Side-chain choices in a minibinder against a DUF7665 domain-containing protein

The binder covers a broad, mostly helical surface on a DUF7665 domain-containing protein from Alphaproteobacteria. On one side, a target helix presents a leucine among arginines. On the other lies a patch of aromatic and aliphatic side chains, and between them a helix carries a glutamate and several polar groups. The binder is a 93-residue minibinder with five helices. All structures here are predictions, and every effect on binding is judged from those computed interfaces rather than measured.

Target sequence: MGDPLAARPDEIALRRDLAAGRFRLGVATGRWRLESIAFPHAVASVIAADGIAYGLRFECSDYPRTAVTASPWDVERDQPLAPAMWPKGTSRIPLAFNPQWKNGTCLYLPCDRVSIQGHDPWRTKHPHLLWEPSKGICKYLAIVHELLNSGEYGGRRAVAA

Starting binder sequence: MDEEEFDRGWSAPGGYDADISEEEIRELPEKYQEGVRKFAKRFEKVLDAIGDEISPEELYSLFKEKLRELLVDKLGMSEEEFEELMRVYERRR

Predicted complex (target, then binder):
Amino acid sequence: MGDPLAARPDEIALRRDLAAGRFRLGVATGRWRLESIAFPHAVASVIAADGIAYGLRFECSDYPRTAVTASPWDVERDQPLAPAMWPKGTSRIPLAFNPQWKNGTCLYLPCDRVSIQGHDPWRTKHPHLLWEPSKGICKYLAIVHELLNSGEYGGRRAVAA
Amino acid sequence: MDEEEFDRGWSAPGGYDADISEEEIRELPEKYQEGVRKFAKRFEKVLDAIGDEISPEELYSLFKEKLRELLVDKLGMSEEEFEELMRVYERRR
């Protein structure tokens, strides 16, 4: 057991990124906010086009060398977000926010540590969506922010036409 | 599983920067788009250099000032059009 007062390198790196300018500009422009850190987990909310804040609970072990993985989170109740409350929409929204994928424990995105497993073609098809250690968790948040502010997003409940 | 449907929806250029998204850029008049795209990449370097040394309020002010220099001073956008554009960010704050 190490020194209980010393933070681990991965925790230090995560806390540094959450205090750094990339994350802070996103806060200042209303894209996201930090809810809590309890390493190896962190909870941040991403603000959708309709103003709804969607919590994401990240598992950040070995950050930033290893990608994070995230699942929709009920921030108020500190528990997994009920599938009925997940973002709804068309096209990419139900594909990325799929409660049946891995039993709702991660998003279906190339930047996600869990979902990239077994999806080697994503590395050539979607290189711009891959985890980048230098951008870290902010890239994951930016990808989610784009989804939730796209024309495909349909609110907490999708409305069929 | 429909991987082709998943693949069709994603924007390619510019990546996913923290300051200005490709979606936001595409909503601008065409004459501003390339300049803003280049700005977004340059501002990422500013964030890397000094972003954690100043307050969020100062960081937003710097972001707005530099974007204004590009859009209004260099590219000819009116002050009124610029303030309308920035209202999106200011409403979120």
């Amino acid at each position: 057991m190490g020194d209980p007062l010393a933070a681990r390198p991965d925790e230090i790196a995560l806390r540094r990124d959450l205090a750094a300018g990339r994350f802070r500009l996103g806060v200042a422009t209303g894209r996201w906010r930090l809810e809590s850190i309890a390493f190896p987990h962190a909870v941040a909310s991403v603000i959708a086009a309709d103003g709804i804040a969607y919590g994401l609970r990240f598992e950040c072990s070995d950050y930033p060398r290893t990608a994070v993985t995230a699942s929709p989170w009920d921030v108020e109740r500190d528990q997994p977000l009920a599938p009925a409350m997940w973002p709804k929409g068309t096209s990419r929204i139900p594909l990325a926010f799929n409660p049946q994928w891995k039993n709702g424990t991660c998003l279906y995105l190339p930047c996600d540590r869990v979902s990239i497993q077994g999806h080697d073609p994503w590395r050539t098809k979607h290189p711009h969506l891959l985890w980048e250690p230098s951008k870290g968790i902010c890239k994951y948040l930016a990808i989610v922010h784009e989804l939730l502010n796209s024309g495909e997003y349909g609110g907490r409940r999708a409305v069929a036409a | 599983m429909d991987e082709e449907e998943f693949d069709r929806g994603w924007s390619a250029p510019g990546g996913y920067d923290a300051d200005i998204s490709e979606e936001e850029i595409r909503e601008l008049p065409e004459k501003y788009q390339e300049g803003v795209r280049k700005f977004a990449k340059r501002f990422e370097k500013v964030l890397d250099a000094i972003g954690d040394e100043i307050s969020p309020e100062e960081l937003y002010s710097l972001f707005k000032e530099k974007l204004r220099e590009l859009l209004v001073d260099k590219l000819g956008m009116s002050e009124e059009e610029f303030e309308e554009l920035m209202r999106v960010y200011e409403r979120r704050r």

In the starting model, binder F6, W10 and Y16 lie against target side chains that include Y108, W122, L129 and I143. Binder F43, L47, L59 and F63 gather around target L25, while binder E44 and D48 pair with target R22. Each variant is made from the current lead, the best design so far, and compared with it.

The first variant, E27→R in binder helix 2, is predicted to be helpful. The glutamate has no steady contact with the target, and the arginine only grazes target N149, so direct contacts explain little. Reversing a charge on this acidic helix may suit the region around target E146. The substitution is carried forward in the current lead.

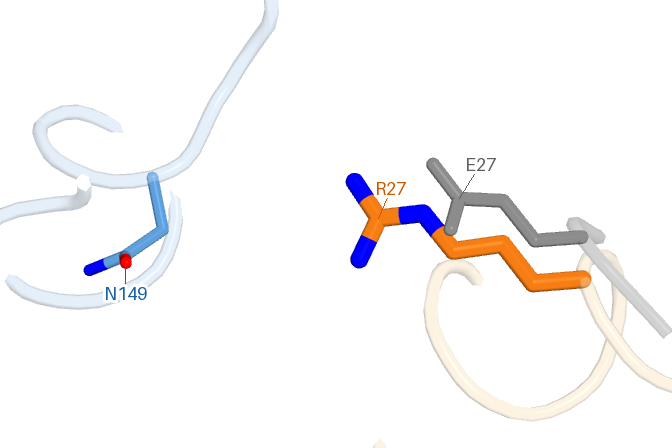
E27→R beside target N149, with the old side chain in gray, the new one in orange and the target in blue. Here and below, any dashes link polar atoms that lie close in one sampled model; the text follows the consensus of the predictions, so the two can differ.

D17→W, in the loop after binder helix 1, is predicted to be harmful. In the current lead, the aspartate makes only light contact with target K135. Tryptophan brushes target R31, K135 and A142 without settling against any of them. A small acid probably suits these basic surroundings better than a large ring left poorly buried.

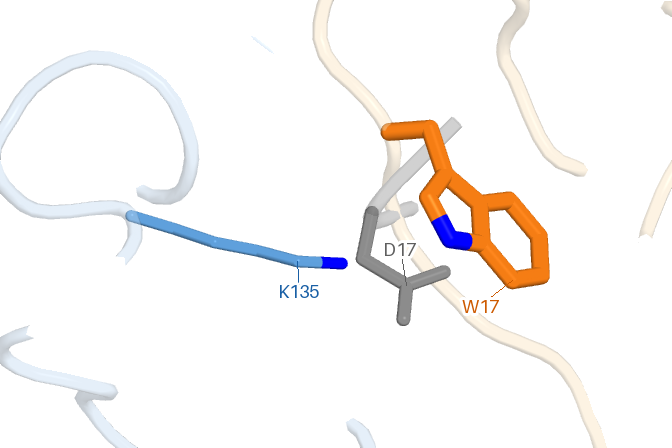
D17→W, shown with target K135.

In helix 1, G9→D is predicted to be harmful. Glycine sits lightly against target S91 and R92, and aspartate only skims that arginine, forming no salt bridge. Elsewhere, binder Y16 gains a hydrogen bond to target E146, but binder E3 loses its bond to target Y108 and binder L47 leaves target R22. Placing opposite charges near each other does not guarantee that they pair.

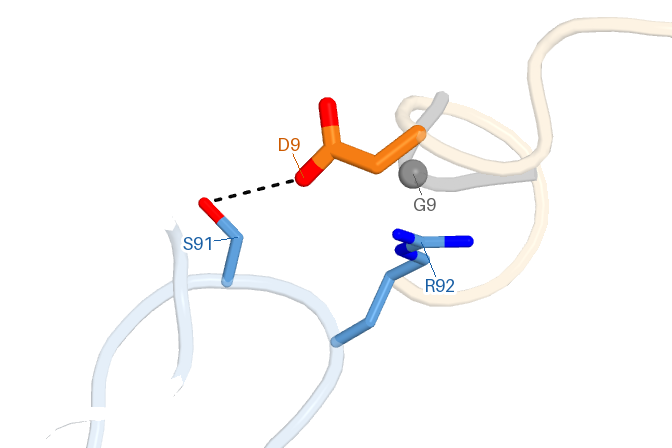
G9→D next to target S91 and R92.

The double substitution E44→L/F63→Q, in helices 3 and 4, is predicted to be very harmful. It removes both the salt bridge from E44 to target R22 and the ring that F63 lays against target L25. Leucine cannot pair with a charge, and glutamine is a polar substitute for a hydrophobic contact. The variant cannot be placed reliably on the target, so its contacts are unknown, and either substitution or both could be responsible.

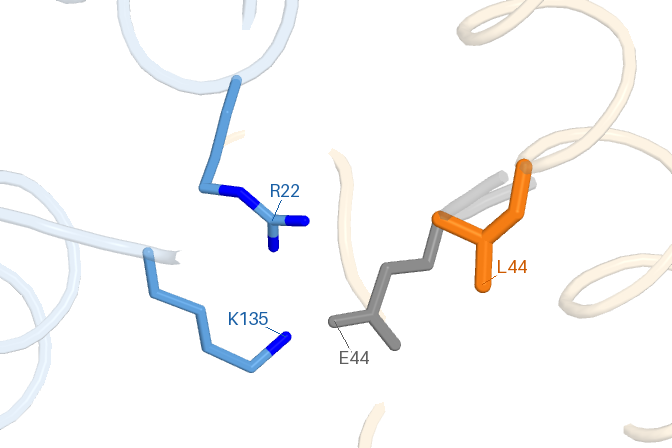
E44→L with target R22 and K135, the variant superimposed on the earlier design's pose.

Putting proline into helix 1 with D7→P is predicted to be harmful. The aspartate forms a salt bridge with target K125 and both hydrogen-bonds to and rests against target H126. Proline gives these up and touches target L95 instead, while binder E3 loses its hydrogen bonds to target Y108 and W122. The lost polar contacts are a likely cause, and proline, which lacks a backbone NH, may also distort the helix.

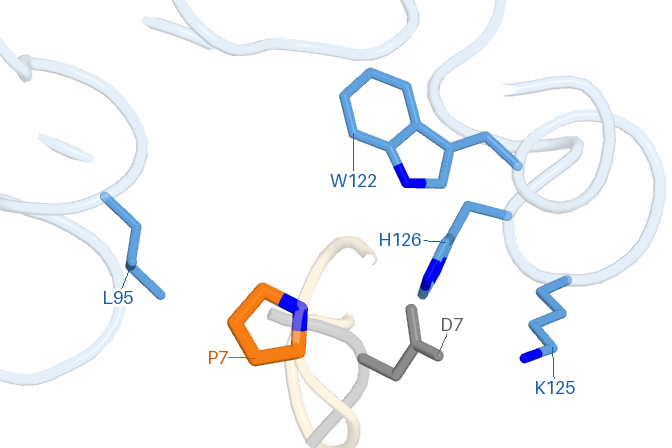
D7→P among target L95, W122, K125 and H126.

D7→A/D17→L is predicted to be strongly harmful. Both substitutions replace an acid near a target lysine with a nonpolar group: D7 pairs with target K125, and D17 lies close to target K135. No dependable binding arrangement emerges for the variant. Lost charge complementarity is a reasonable inference, though the cost cannot be divided between the two positions.

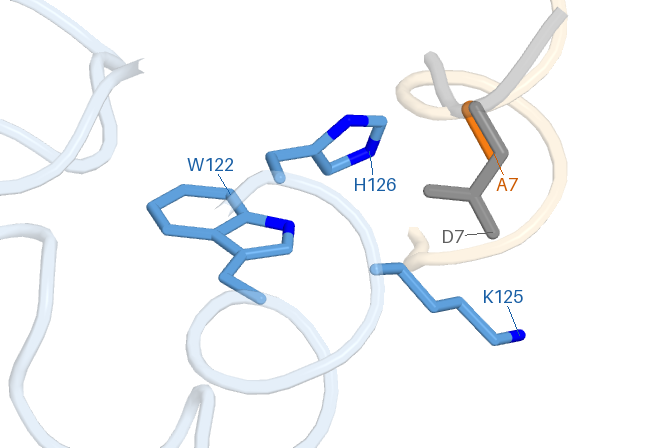
D7→A with target W122, K125 and H126.

The single substitution D7→I is predicted to be harmful as well. Isoleucine still lies against target H126, but it can form neither the hydrogen bond to that residue nor the salt bridge to target K125. Binder F6 also loses contact with target H126. Since isoleucine fits a helix more easily than proline does, the shared problem at position 7 appears to be the missing carboxylate.

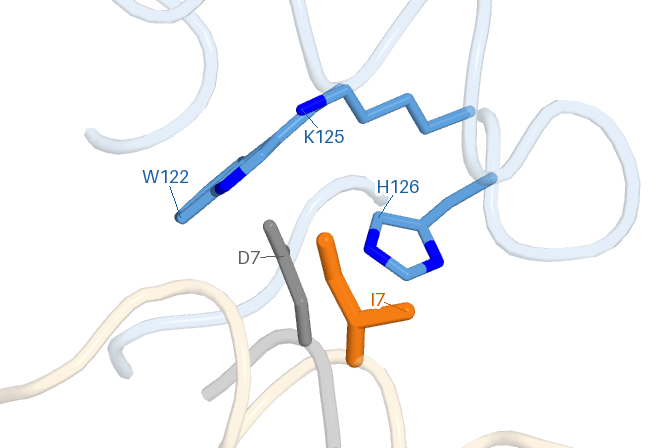
D7→I alongside target W122, K125 and H126.

D19→V/E23→S, which changes the loop and the beginning of helix 2, is predicted to be very helpful. Position 19 keeps its hydrogen bond to target R31, which runs through the binder backbone. At position 23, a glutamate close to the like-charged target E146 gives way to a serine that hydrogen-bonds to both the side chain and backbone of that residue and nestles against it and target S150.

Nearby, binder S21 now meets target E146, binder D17 meets target K139, and binder R27 hydrogen-bonds to the backbone of target N149. Relief of charge repulsion plausibly lets this segment settle closer, although this variant does not separate the two substitutions. Both join the current lead.

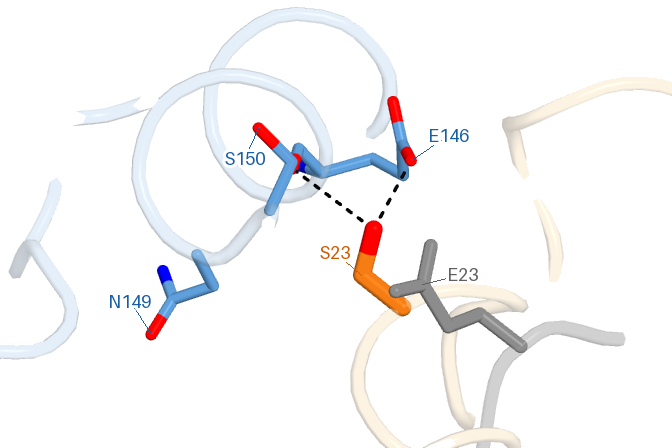
E23→S with target E146, N149 and S150.

At the same position, S23→F is predicted to be harmless, ranking about level with the current lead. Phenylalanine loses the serine's hydrogen bonds but still leans on target E146. Binder Y16 gains packing against target A142 and I143, while binder D17 loses its salt bridge to target K135. That such different neutral residues fare alike suggests that avoiding negative charge matters more here than any particular hydrogen bond. Serine stays.

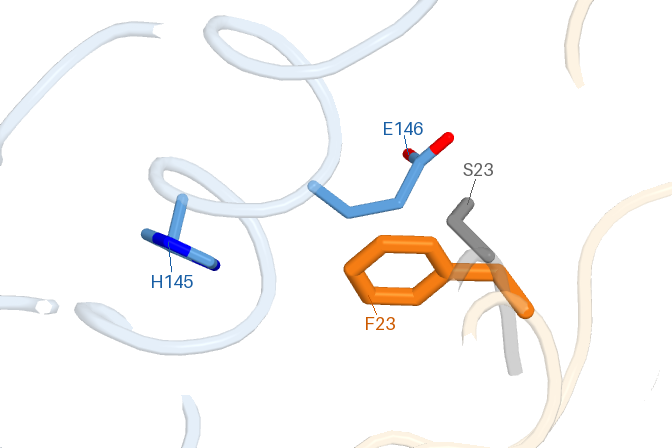
S23→F near target H145 and E146, with the old binder superimposed on the new pose.

In helix 4, L59→H is predicted to be harmful. Leucine fits against target R24 and L25, whereas histidine contacts target G21 instead. A new hydrogen bond between the backbones of binder G51 and target G21 evidently does not compensate. The polar ring is probably a poorer cover for the hydrophobic surface around target L25.

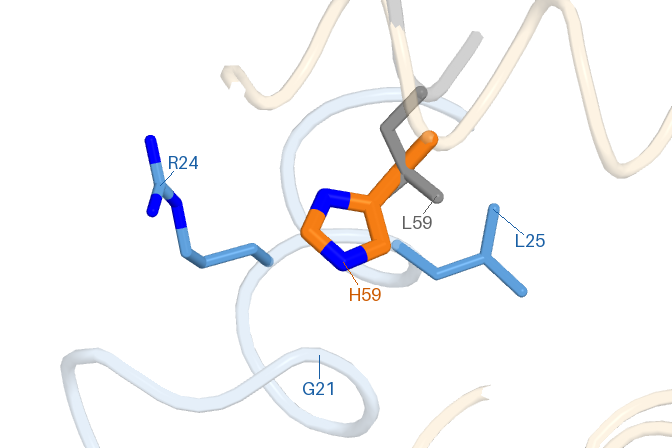
L59→H with target G21, R24 and L25.

P56→T, near the start of helix 4, is predicted to be helpful. Proline already rests against target R24, and threonine preserves that contact while adding a hydrogen bond to the same arginine. Packing shifts elsewhere too, with binder L59 replacing binder L47 against target G21. The likely gain is a hydroxyl that gives the arginine a polar partner without much added bulk. This variant becomes the current lead.

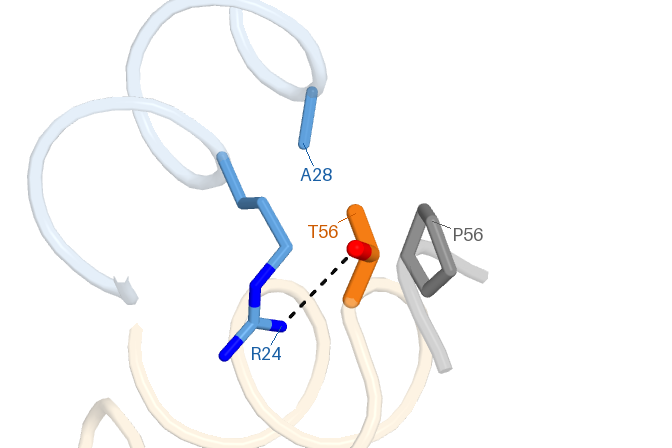
P56→T beside target R24 and A28.

The helix 3 substitution F43→I is predicted to be harmful. Phenylalanine reaches target L25, but isoleucine makes no lasting contact with the target, although binder L59 picks up contact with target R24. Hydrophobic character alone seems insufficient at position 43: the side chain apparently needs the reach of the ring as well.

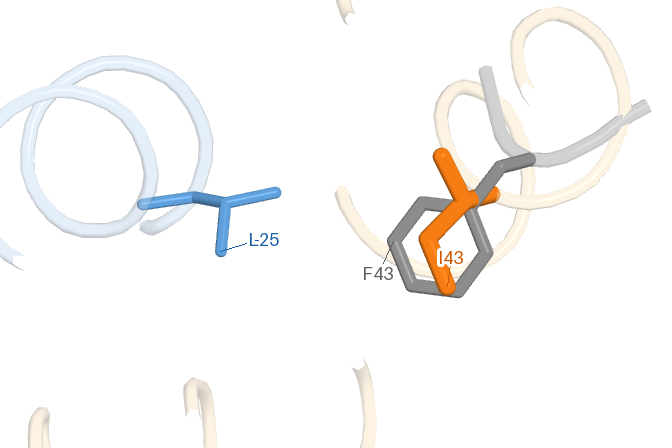
F43→I, shown with target L25.

The pair G9→A/S23→E is predicted to be harmful. Alanine makes only glancing contacts with target S91, R92 and L95. Glutamate gains a salt bridge to target R92 and touches target N149 and S150, but it gives up the serine's hydrogen bonds and returns a negative charge to the side of target E146. Binder E3 also loses its hydrogen bonds. Repulsion is a plausible cause, though this pair alone cannot establish it.

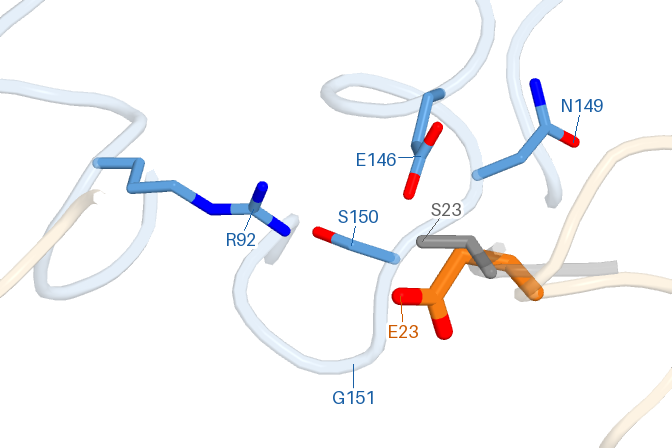
S23→E among target R92, E146, N149, S150 and G151.

On its own, G9→A is predicted to be harmless, with no clear gain, so the current lead keeps glycine. Where glycine just reaches target R92, alanine also brushes target S91 and L95. Binder E3 again loses its bonds to target Y108 and W122, this time without a net penalty. The comparison points to S23→E as the main liability in the preceding pair, despite its new salt bridge.

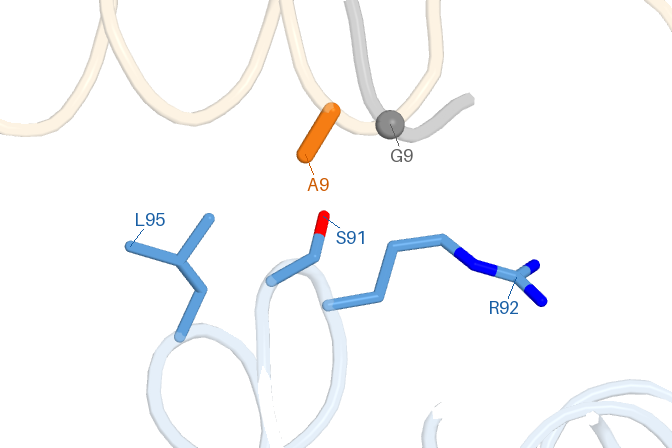
G9→A next to target S91, R92 and L95.

Shortening a helix 1 side chain with E3→A is predicted to be harmless. The glutamate's hydrogen bonds to target Y108 and W122 disappear, and alanine finds no stable partner, while the backbone of binder A12 gains a hydrogen bond to target H128. The lost bonds may be worth little, as is common where water can take their place. The current lead is unchanged.

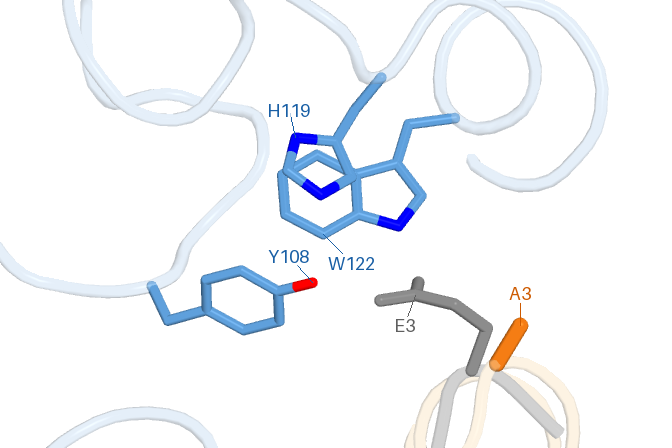
E3→A with target Y108, H119 and W122.

E3→S is likewise predicted to be harmless. Serine loses the same hydrogen bonds and makes no steady target contact, and here no compensating contact appears elsewhere. This strengthens the inference that the side chain at position 3 contributes little. With no advantage, serine is not adopted.

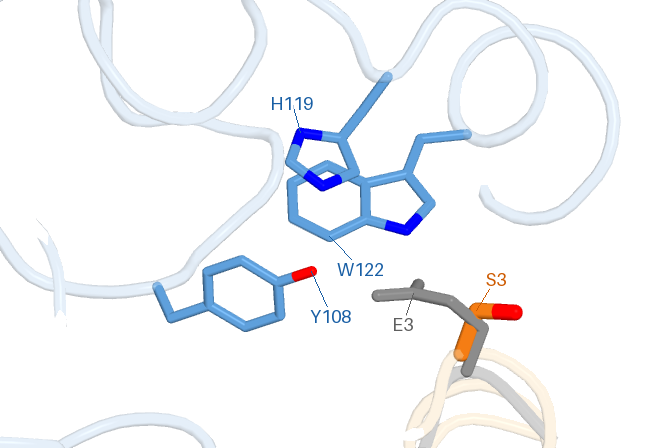
E3→S near target Y108, H119 and W122.

In helix 2, E24→Q is predicted to be harmless, leaving the ranking about the same. Glutamine loses the salt bridge to target R31 but continues to lie against target H145. Contacts shift elsewhere, including a new hydrogen bond from the backbone of binder G9 to target R92. Either the salt bridge adds little or these adjustments offset its loss. The current lead retains glutamate.

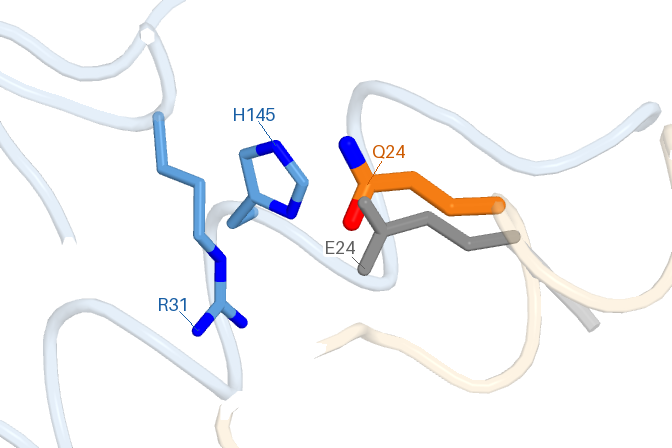
E24→Q with target R31 and H145.

The best design overall carries D19→V/E23→S/E27→R/P56→T. It ranks far above the starting design in predicted binding, and its interface is modelled with confidence.

Final binder sequence: MDEEEFDRGWSAPGGYDAVISESEIRRLPEKYQEGVRKFAKRFEKVLDAIGDEISTEELYSLFKEKLRELLVDKLGMSEEEFEELMRVYERRR

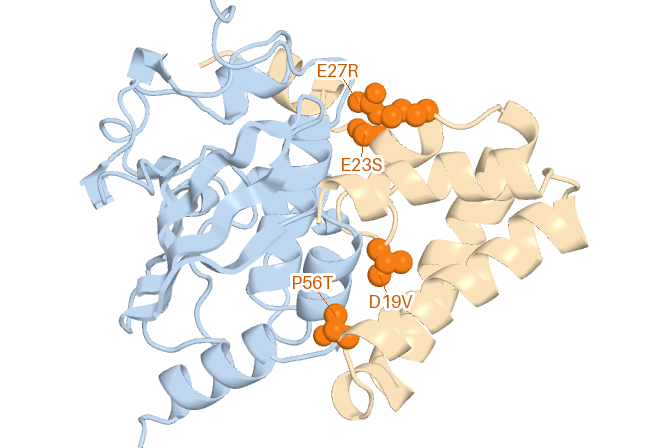
The whole final complex, with the target in pale blue, the binder in pale orange and the side chains that differ from the start as orange spheres.

The predictions favor a binder that surrounds target L25 with hydrophobic side chains of sufficient reach, supplied here by F43, L47, L59 and F63. A shorter residue at 43 or a polar ring at 59 is disfavored. Binder F6, W10 and Y16 cover the other hydrophobic region, although no variant tests them. Acids are favored where they face the target's basic residues, most clearly binder D7 at target K125 and H126, and probably binder D17 near target K135 and K139. Binder E44 pairs with target R22, but is tested only together with F63.

Beside target E146, the predictions favor a neutral residue at binder position 23, with serine and phenylalanine both acceptable and glutamate best avoided. They also prefer arginine to glutamate at 27, and threonine to proline at 56, where it both touches and hydrogen-bonds to target R24. Binder position 9 accepts glycine or alanine but disfavors aspartate, while positions 3 and 24 tolerate losing their acidic groups, so not every hydrogen bond or salt bridge in the model needs to be preserved.